User: The target is the TGS domain of Drosophila melanogaster guanylate binding protein 128up.

Target sequence: RLQRIYTKPKGQLPDYNSPVVLHNERTSIEDFCNKLHRSIAKEFKYALVWGSSVKHQPQKVGIEHVLNDEDVVQIVK

Starting antibody Fv, numbered sequentially along each chain: VH: QVQLQESGAGLVKPSETLSLTCGVAGGSIKYSNFSWIRQPPGKGLEWIGEIYHTGSTDYNPSLKSRVTISVDTSKSQFSLKLSSVTAADTAVYYCARKGSGGSSIGAFHYWGQGTLVTVSS VL: DIQMTQSPSILSASVGDRVTITCRASQSIYKFLAWYQQKPGKAPTLVIYDATTLQSGVPSRFSGTESGTEFTLTISSLQPDDFATYYCQQDFDDTITFGQGTKLEIK

Co-folded model of the target and the binder:
């Protein structure tokens, strides 16, 4: 099973056309960062998440937060 | 359970550097963010700065030129240095830790007991 | 820099009263707001996070609301243990700011 996670650059709309695809067992923010680029996790401060994995839209989360399918993620470095 | 303890000199001379250490016990610091917060006697809380688990920092703009926060992960400690102190820097200094995991990380769930630092000649 | 304006500065009330403390943000901060209680000589303790979520171990008489840039802390039936100073705190951007505090004291 695969999950689609969308990126949202700061100050821009989410990029729904280029999802980051994660395996069901590896769906943390850290996994998302590593799928994008290896250096992102090393520079990570926090993420803003919209979607079903969070109670509030957006919610500020740490690197261990587990994402759900079709979540939108903005990484802050 | 996470416990935080501030330590350092309680008296600092004007123009010198205030230096404090926060010891962290009862949990991993690997994915946690930590702040220093101060409170002048009889006044409100003022955030000094935060260090992220990656080593990145953010500082209060009004203090940024004088503040350094660092971490020593091998000792489970993080530190505050505030240079060129004046009487206005007299305050109780707290270290604090944000929550972690899948919930919000925007609030300080854990606080040290605080330590008074007096700036006086 | 996001400023948090807290009101009132001092609130006098009696045991059993319903009290409300208000915090206004100078811009949208979504739900990135927390409330702390502080008793004299002690560190602050977390009451509410994410604007409306009650911290574990905090009595259910405490509640938080959010409407736009205005946030409230309500104590539905004031108890003797609730007399303290309360602070709101935002954590929306790279800086953290606190309100100036509300001292809740016995009438």
């Amino acid at each position: 099973r695969l999950q689609r996670i969308y990126t949202k650059p700061k100050g821009q709309l989410p990029d729904y056309n280029s999802p980051v695809v994660l395996h069901n067992e590896r769906t943390s923010i850290e996994d998302f960062c590593n799928k994008l680029h290896r250096s992102i996790a090393k520079e990570f401060k926090y993420a803003l998440v919209w979607g079903s994995s969070v109670k509030h839209q957006p919610q500020k989360v740490g690197i261990e937060h587990v994402l759900n399918d079709e979540d939108v993620v903005q990484i802050v470095k | 359970q996470v416990q935080l303890q501030e330590s350092g000199a309680g008296l600092v001379k004007p123009s010198e550097t205030l230096s404090l250490t926060c010891g962290v016990a009862g949990g991993s610091i690997k994915y946690s963010n930590f702040s220093w917060i101060r409170q002048p006697p009889g006044k409100g809380l003022e955030w000094i700065g935060e260090i992220y688990h990656t080593g990145s920092t953010d500082y209060n703009p009004s203090l940024k030129s004088r503040v350094t926060i660092s971490v020593d992960t091998s000792k489970s400690q993080f530190s505050l240095k505030l240079s060129s102190v004046t009487a206005a820097d007299t305050a109780v200094y707290y270290c604090a830790r944000k929550g972690s995991g899948g919930s919000s990380i925007g609030a300080f769930h854990y606080w040290g007991q605080g330590t008074l630092v007096t700036v006086s000649s | 820099d996001i400023q948090m304006t807290q009101s009132p500065s001092i609130l006098s009330a009696s045991v059993g009263d319903r009290v409300t403390i208000t915090c206004r943000a100078s811009q949208s901060i979504y739900k990135f707001l927390a409330w702390y209680q502080q008793k004299p000589g002690k560190a602050p303790t977390l009451v509410i996070y994410d604007a409306t979520t009650l911290q574990s171990g905090v009595p259910s008489r405490f509640s938080g609301t959010e409407s736009g840039t205005e946030f409230t802390l309500t104590i539905s039936s004031l108890q003797p243990d609730d007399f303290a100073t309360y602070y709101c705190q935002q954590d929306f951007d790279d800086t953290i700011t606190f309100g100036q505090g509300t001292k809740l004291e016995i009438k």

Advisor: All structures and binding changes here are computational predictions, not measurements.

User: The first candidate is VH H53Y. The histidine rests against target F44 and I63. What happens?

Advisor: Computed binding goes up, making this the running best. Tyrosine keeps both contacts, and its larger ring probably covers this hydrophobic patch better. Hydrogen bonds also appear from VH Y31 to target E30, and between the backbones of VH G101 and target I63 and E64.

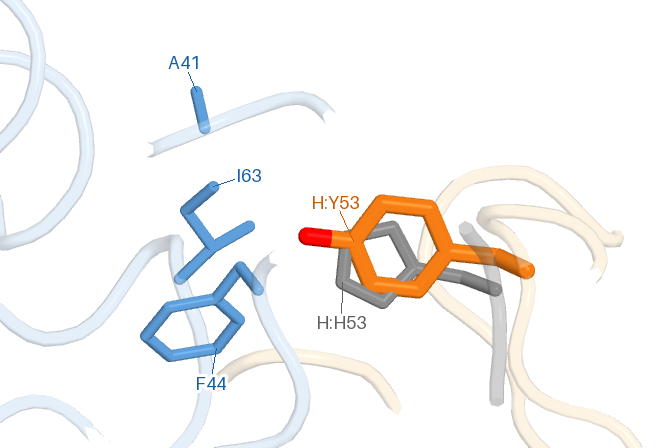
VH H53Y beside target A41, F44 and I63, with the old side chain gray, the new one orange and target residues blue. In every panel, a dashed line is a polar contact in that particular model; the discussion ignores those that don't recur across predictions.

User: What about VH Y53S/VL F32M? The tyrosine covers target F44 and I63, and the phenylalanine meets L48, P58, Q59 and K60.

Advisor: Computed binding goes down, so neither is kept. Methionine reaches the same residues as phenylalanine, but serine makes no lasting contact. The missing tyrosine ring seems the likelier cause.

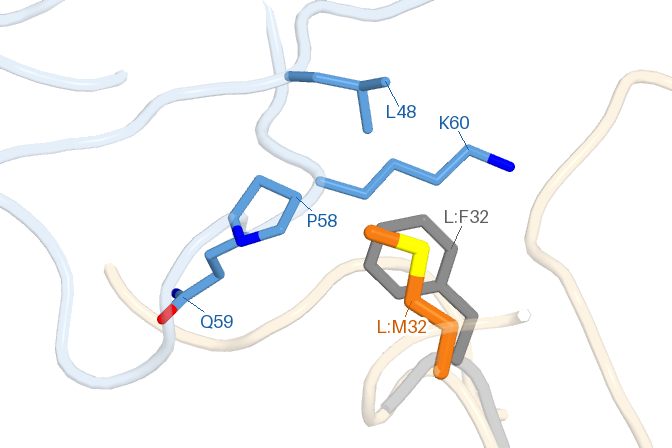
VL F32M with target L48, P58, Q59 and K60.

User: VL Y30 lies against target P58. How does VL Y30D fare?

Advisor: It sends computed binding sharply down and is dropped. Aspartate still touches P58, but a small charged group is probably a poor substitute for an aromatic face against proline. VH G101 also loses its backbone hydrogen bonds to the target, suggesting a wider shift.

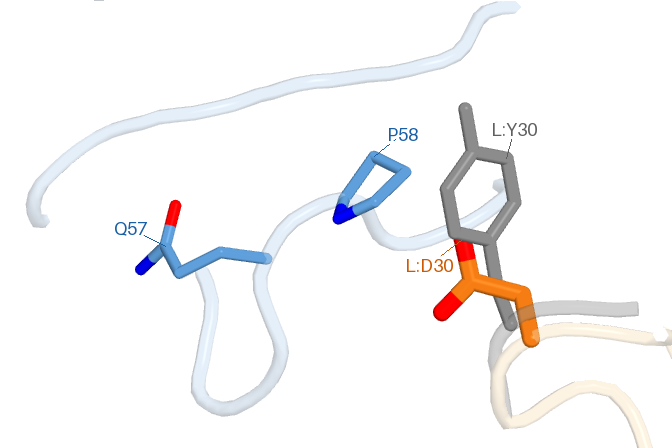
VL Y30D with target Q57 and P58.

User: And VH S56A, where serine only grazes target K45?

Advisor: Computed binding is essentially unchanged, and the running best stands. Alanine settles against K45, but the VH Y31 hydrogen bond to target E30 disappears. Small gains and losses may cancel.

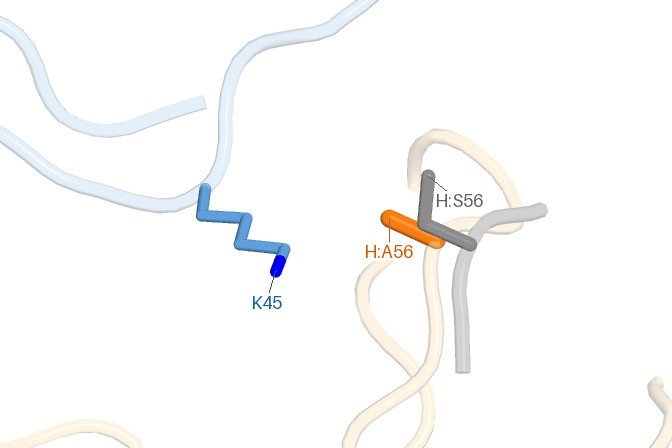
VH S56A with target K45.

User: VH G101 hydrogen-bonds to the backbone of target I63, E64 and H65. What does VH G101Q do?

Advisor: It leaves computed binding about level, so glycine stays. Glutamine touches target G62 and I63 and hydrogen-bonds to the I63 and E64 backbone. However, VH Y31 loses contacts with target E30, I63 and E64, perhaps offsetting the new packing.

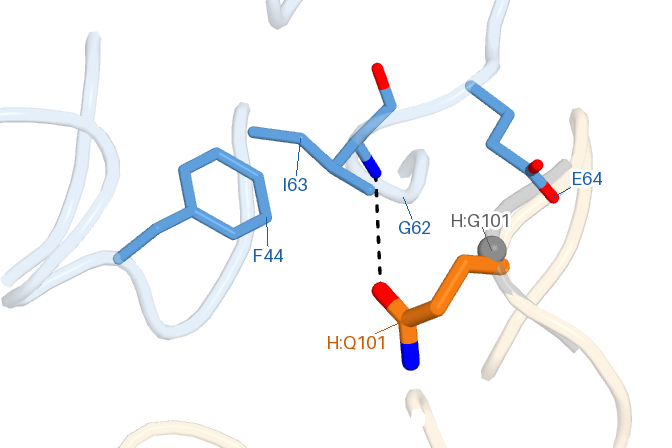
VH G101Q with target F44, G62, I63 and E64.

User: What about VL F32M alone, replacing the ring against target L48, P58, Q59 and K60?

Advisor: There is no real change in computed binding, and it is not carried forward. Methionine keeps all but the Q59 contact, so a flexible hydrophobic chain apparently serves here. This points to VH Y53S as the source of the earlier pair's decline.

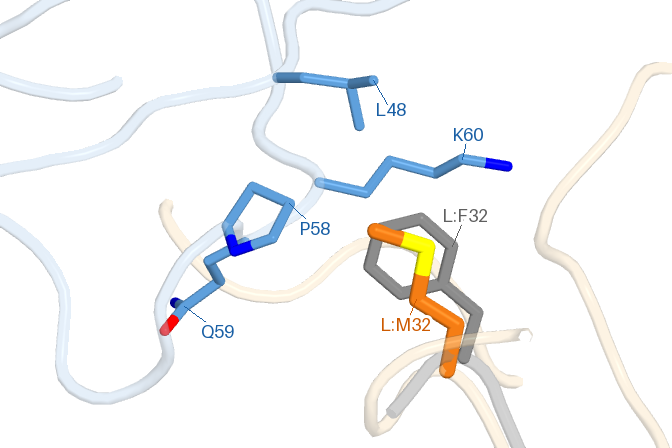
VL F32M with target L48, P58, Q59 and K60.

User: Next is VH K98Y/G101S. The lysine has no stable target contact, while the glycine bonds to the backbone of target I63 through H65.

Advisor: Computed binding goes down steeply, and both are discarded. Neither new residue holds on to the target. Losing the glycine's hydrogen bonds may matter, or tyrosine may disturb the CDR-H3 loop, but this candidate cannot separate the effects.

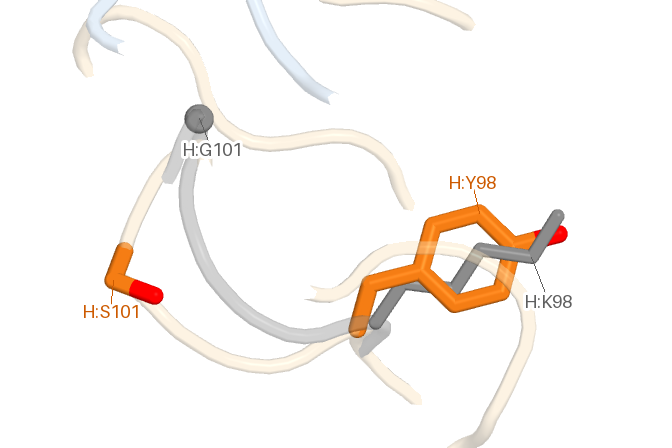
VH K98Y/G101S, with the old binder laid onto the new pose and no target residue close enough to draw.

User: How about VH N33D/VL T52D? The asparagine just brushes target K45, and the threonine does the same with H56.

Advisor: Computed binding goes up, and both join the running best. VL D52 forms a salt bridge with target K55 and a hydrogen bond with H56, while VH D33 still hardly reaches K45. The new charge pair is the likelier explanation, though neither mutation is tested alone.

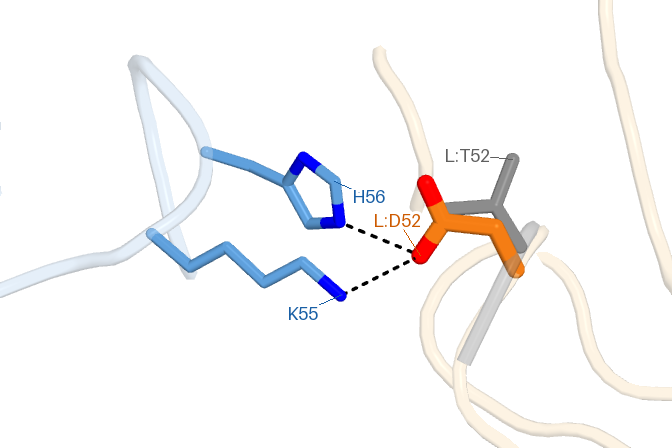
VL T52D with target K55 and H56.

User: Now VH G101S/VL D52S. In the running best, the glycine bonds to the backbone of target E64, and the aspartate engages K55 and H56.

Advisor: This takes computed binding far down, so the running best holds. VH S101 has no persistent contact, and VL S52 only skims H56. Losing the salt bridge plausibly hurts, although the CDR-H3 loop also gives up hydrogen bonds.

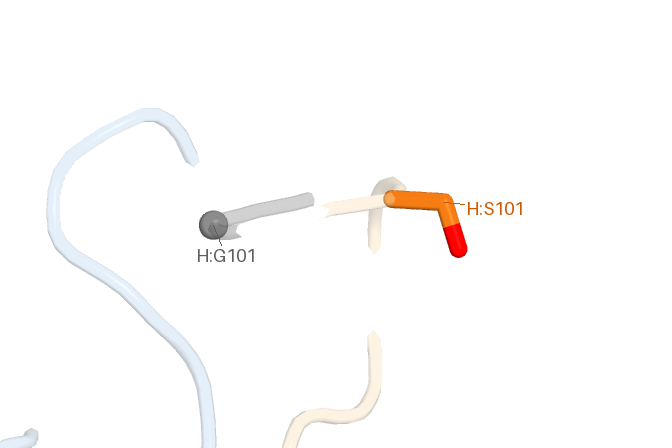
VH G101S, with the old binder laid onto the new pose and no target residue near enough to show.

User: What of VH G101S/G106V? G101 has that backbone bond to target E64, and G106 has no regular target partner.

Advisor: Computed binding goes up, and the pair is carried forward. Valine presses against target K60, whereas serine only grazes E64. A lysine's hydrocarbon stem offers a surface for nonpolar packing, so valine may supply the gain, but its effect is not isolated.

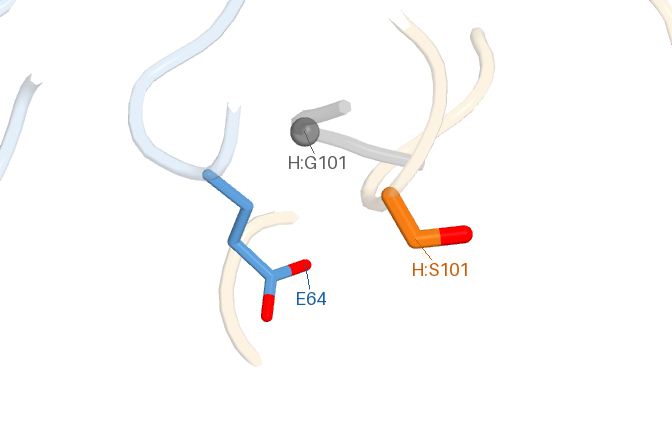
VH G101S near target E64, with the old binder laid onto the new pose.

User: Consider VH I105W/VL F32I. The isoleucine touches target Y46, K60, V61 and G62 and bonds backbone to backbone with K60. The phenylalanine spans L48, P58, Q59 and K60.

Advisor: Computed binding goes down a long way, and neither is retained. Tryptophan touches only V61 and G62 and lacks the backbone bond, while VL I32 reaches only K60. VH V106 also loses its K60 contact. Both replacements are hydrophobic, so shape probably matters as much as greasiness here.

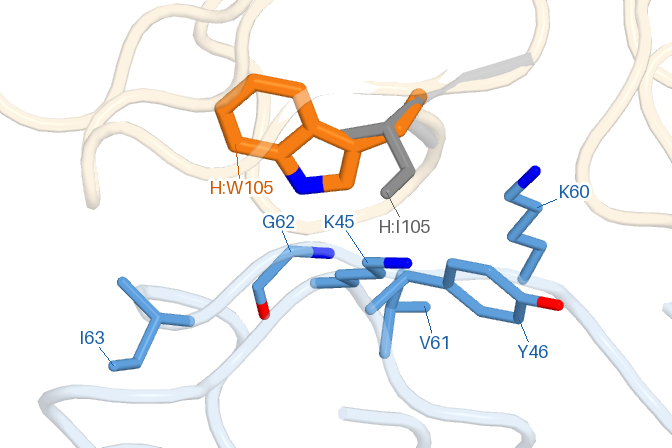
VH I105W with target K45, Y46 and K60 through I63.

User: And VH S104P/VL Y30E? The serine lightly touches target K60, and the tyrosine sits on P58.

Advisor: The pair drives computed binding sharply down and is set aside. Glutamate still meets P58, but the new proline has no firm contact, and neighboring VH I105 loses its backbone bond to K60. Proline may distort the loop, and the acid at VL 30 may repeat the cost of Y30D.

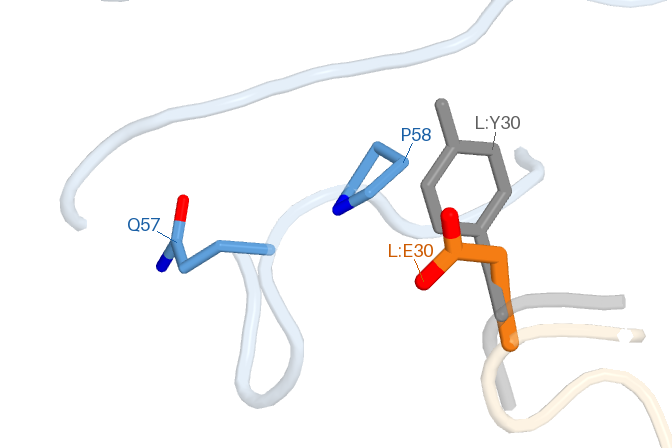
VL Y30E with target Q57 and P58.

User: What happens with VH V106S/VL D52T? The valine leans on target K60, and the aspartate pairs with K55 and H56.

Advisor: Computed binding goes down heavily, leaving the running best in place. Serine scarcely reaches K60, threonine only brushes H56, and the VH I105 backbone bond to K60 disappears. Losing both nonpolar packing and a salt bridge probably explains the size of the drop.

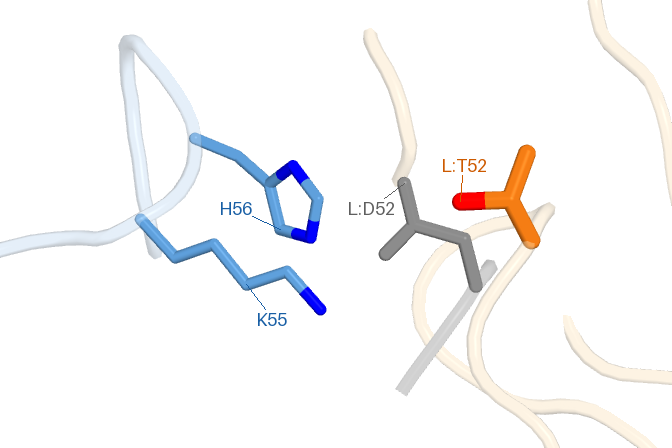
VL D52T with target K55 and H56.

User: How does VH S56V/VL D52T compare? The serine sits at the fringe of target K45, and the aspartate engages K55 and H56.

Advisor: Computed binding goes down, so this is not kept. Valine gains contact with target E43 and K45, but threonine gives up the salt bridge and hydrogen bond. The extra packing apparently cannot make up for them.

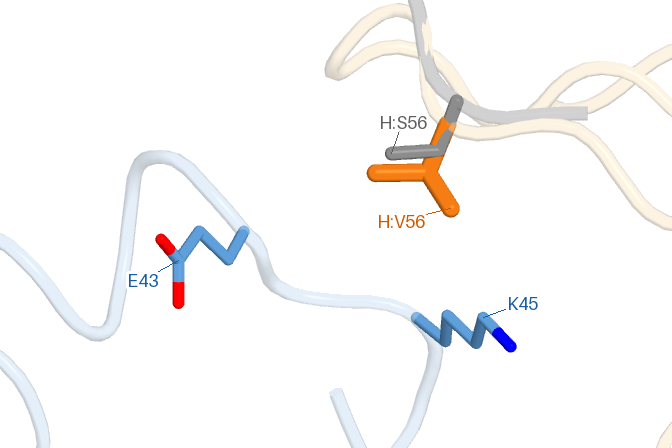
VH S56V with target E43 and K45.

User: What about VH Y53H/V106T? The tyrosine lies over target F44 and I63, and the valine against K60.

Advisor: Computed binding goes down slightly, and the running best stays. Histidine keeps I63 but loses F44, while threonine still rests on K60. Threonine shares valine's branched shape and histidine retains a ring, which may be why the cost is small.

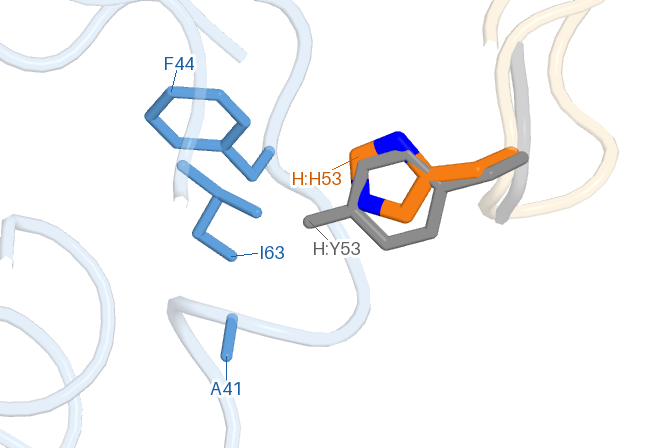
VH Y53H with target A41, F44 and I63.

User: Which design is best overall, and what does this target want from a binder?

Advisor: The best carries VH N33D/H53Y/G101S/G106V and VL T52D, with computed binding far above the start.

Final sequences: VH: QVQLQESGAGLVKPSETLSLTCGVAGGSIKYSDFSWIRQPPGKGLEWIGEIYYTGSTDYNPSLKSRVTISVDTSKSQFSLKLSSVTAADTAVYYCARKGSSGSSIVAFHYWGQGTLVTVSS VL: DIQMTQSPSILSASVGDRVTITCRASQSIYKFLAWYQQKPGKAPTLVIYDADTLQSGVPSRFSGTESGTEFTLTISSLQPDDFATYYCQQDFDDTITFGQGTKLEIK

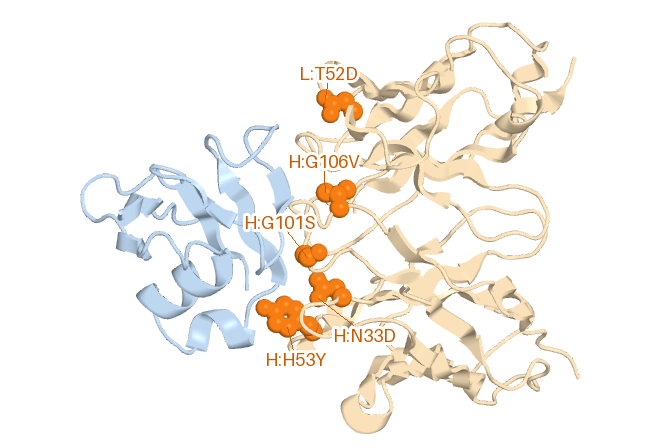
The final complex, with the target pale blue, the binder pale orange and side chains that differ from the start as orange spheres.

The predictions favor a binder that surrounds target K60. VL D91 supplies a salt bridge, VH I105 a backbone hydrogen bond and aliphatic packing, and VH V106 a small branched side chain. Phenylalanine or methionine at VL 32 completes the site.

Around that center, they favor tyrosine at VH 53 over target F44 and I63, and at VL 30 against P58. They also favor aspartates facing the target's lysines: VL D52 with K55 and neighboring H56, and VH D58 with K45. VH Y31 adds contacts with target E30, I63 and E64, though it, VH D58 and VL D91 are never varied. VH 56 and 101 tolerate some substitution without clear benefit.

The predictions argue against an acid at VL 30 and, from paired mutations only, against serine at VH 53 or 106, losing the VL 52 aspartate, or reshaping the K60 site with VH S104P, VH I105W or VL F32I.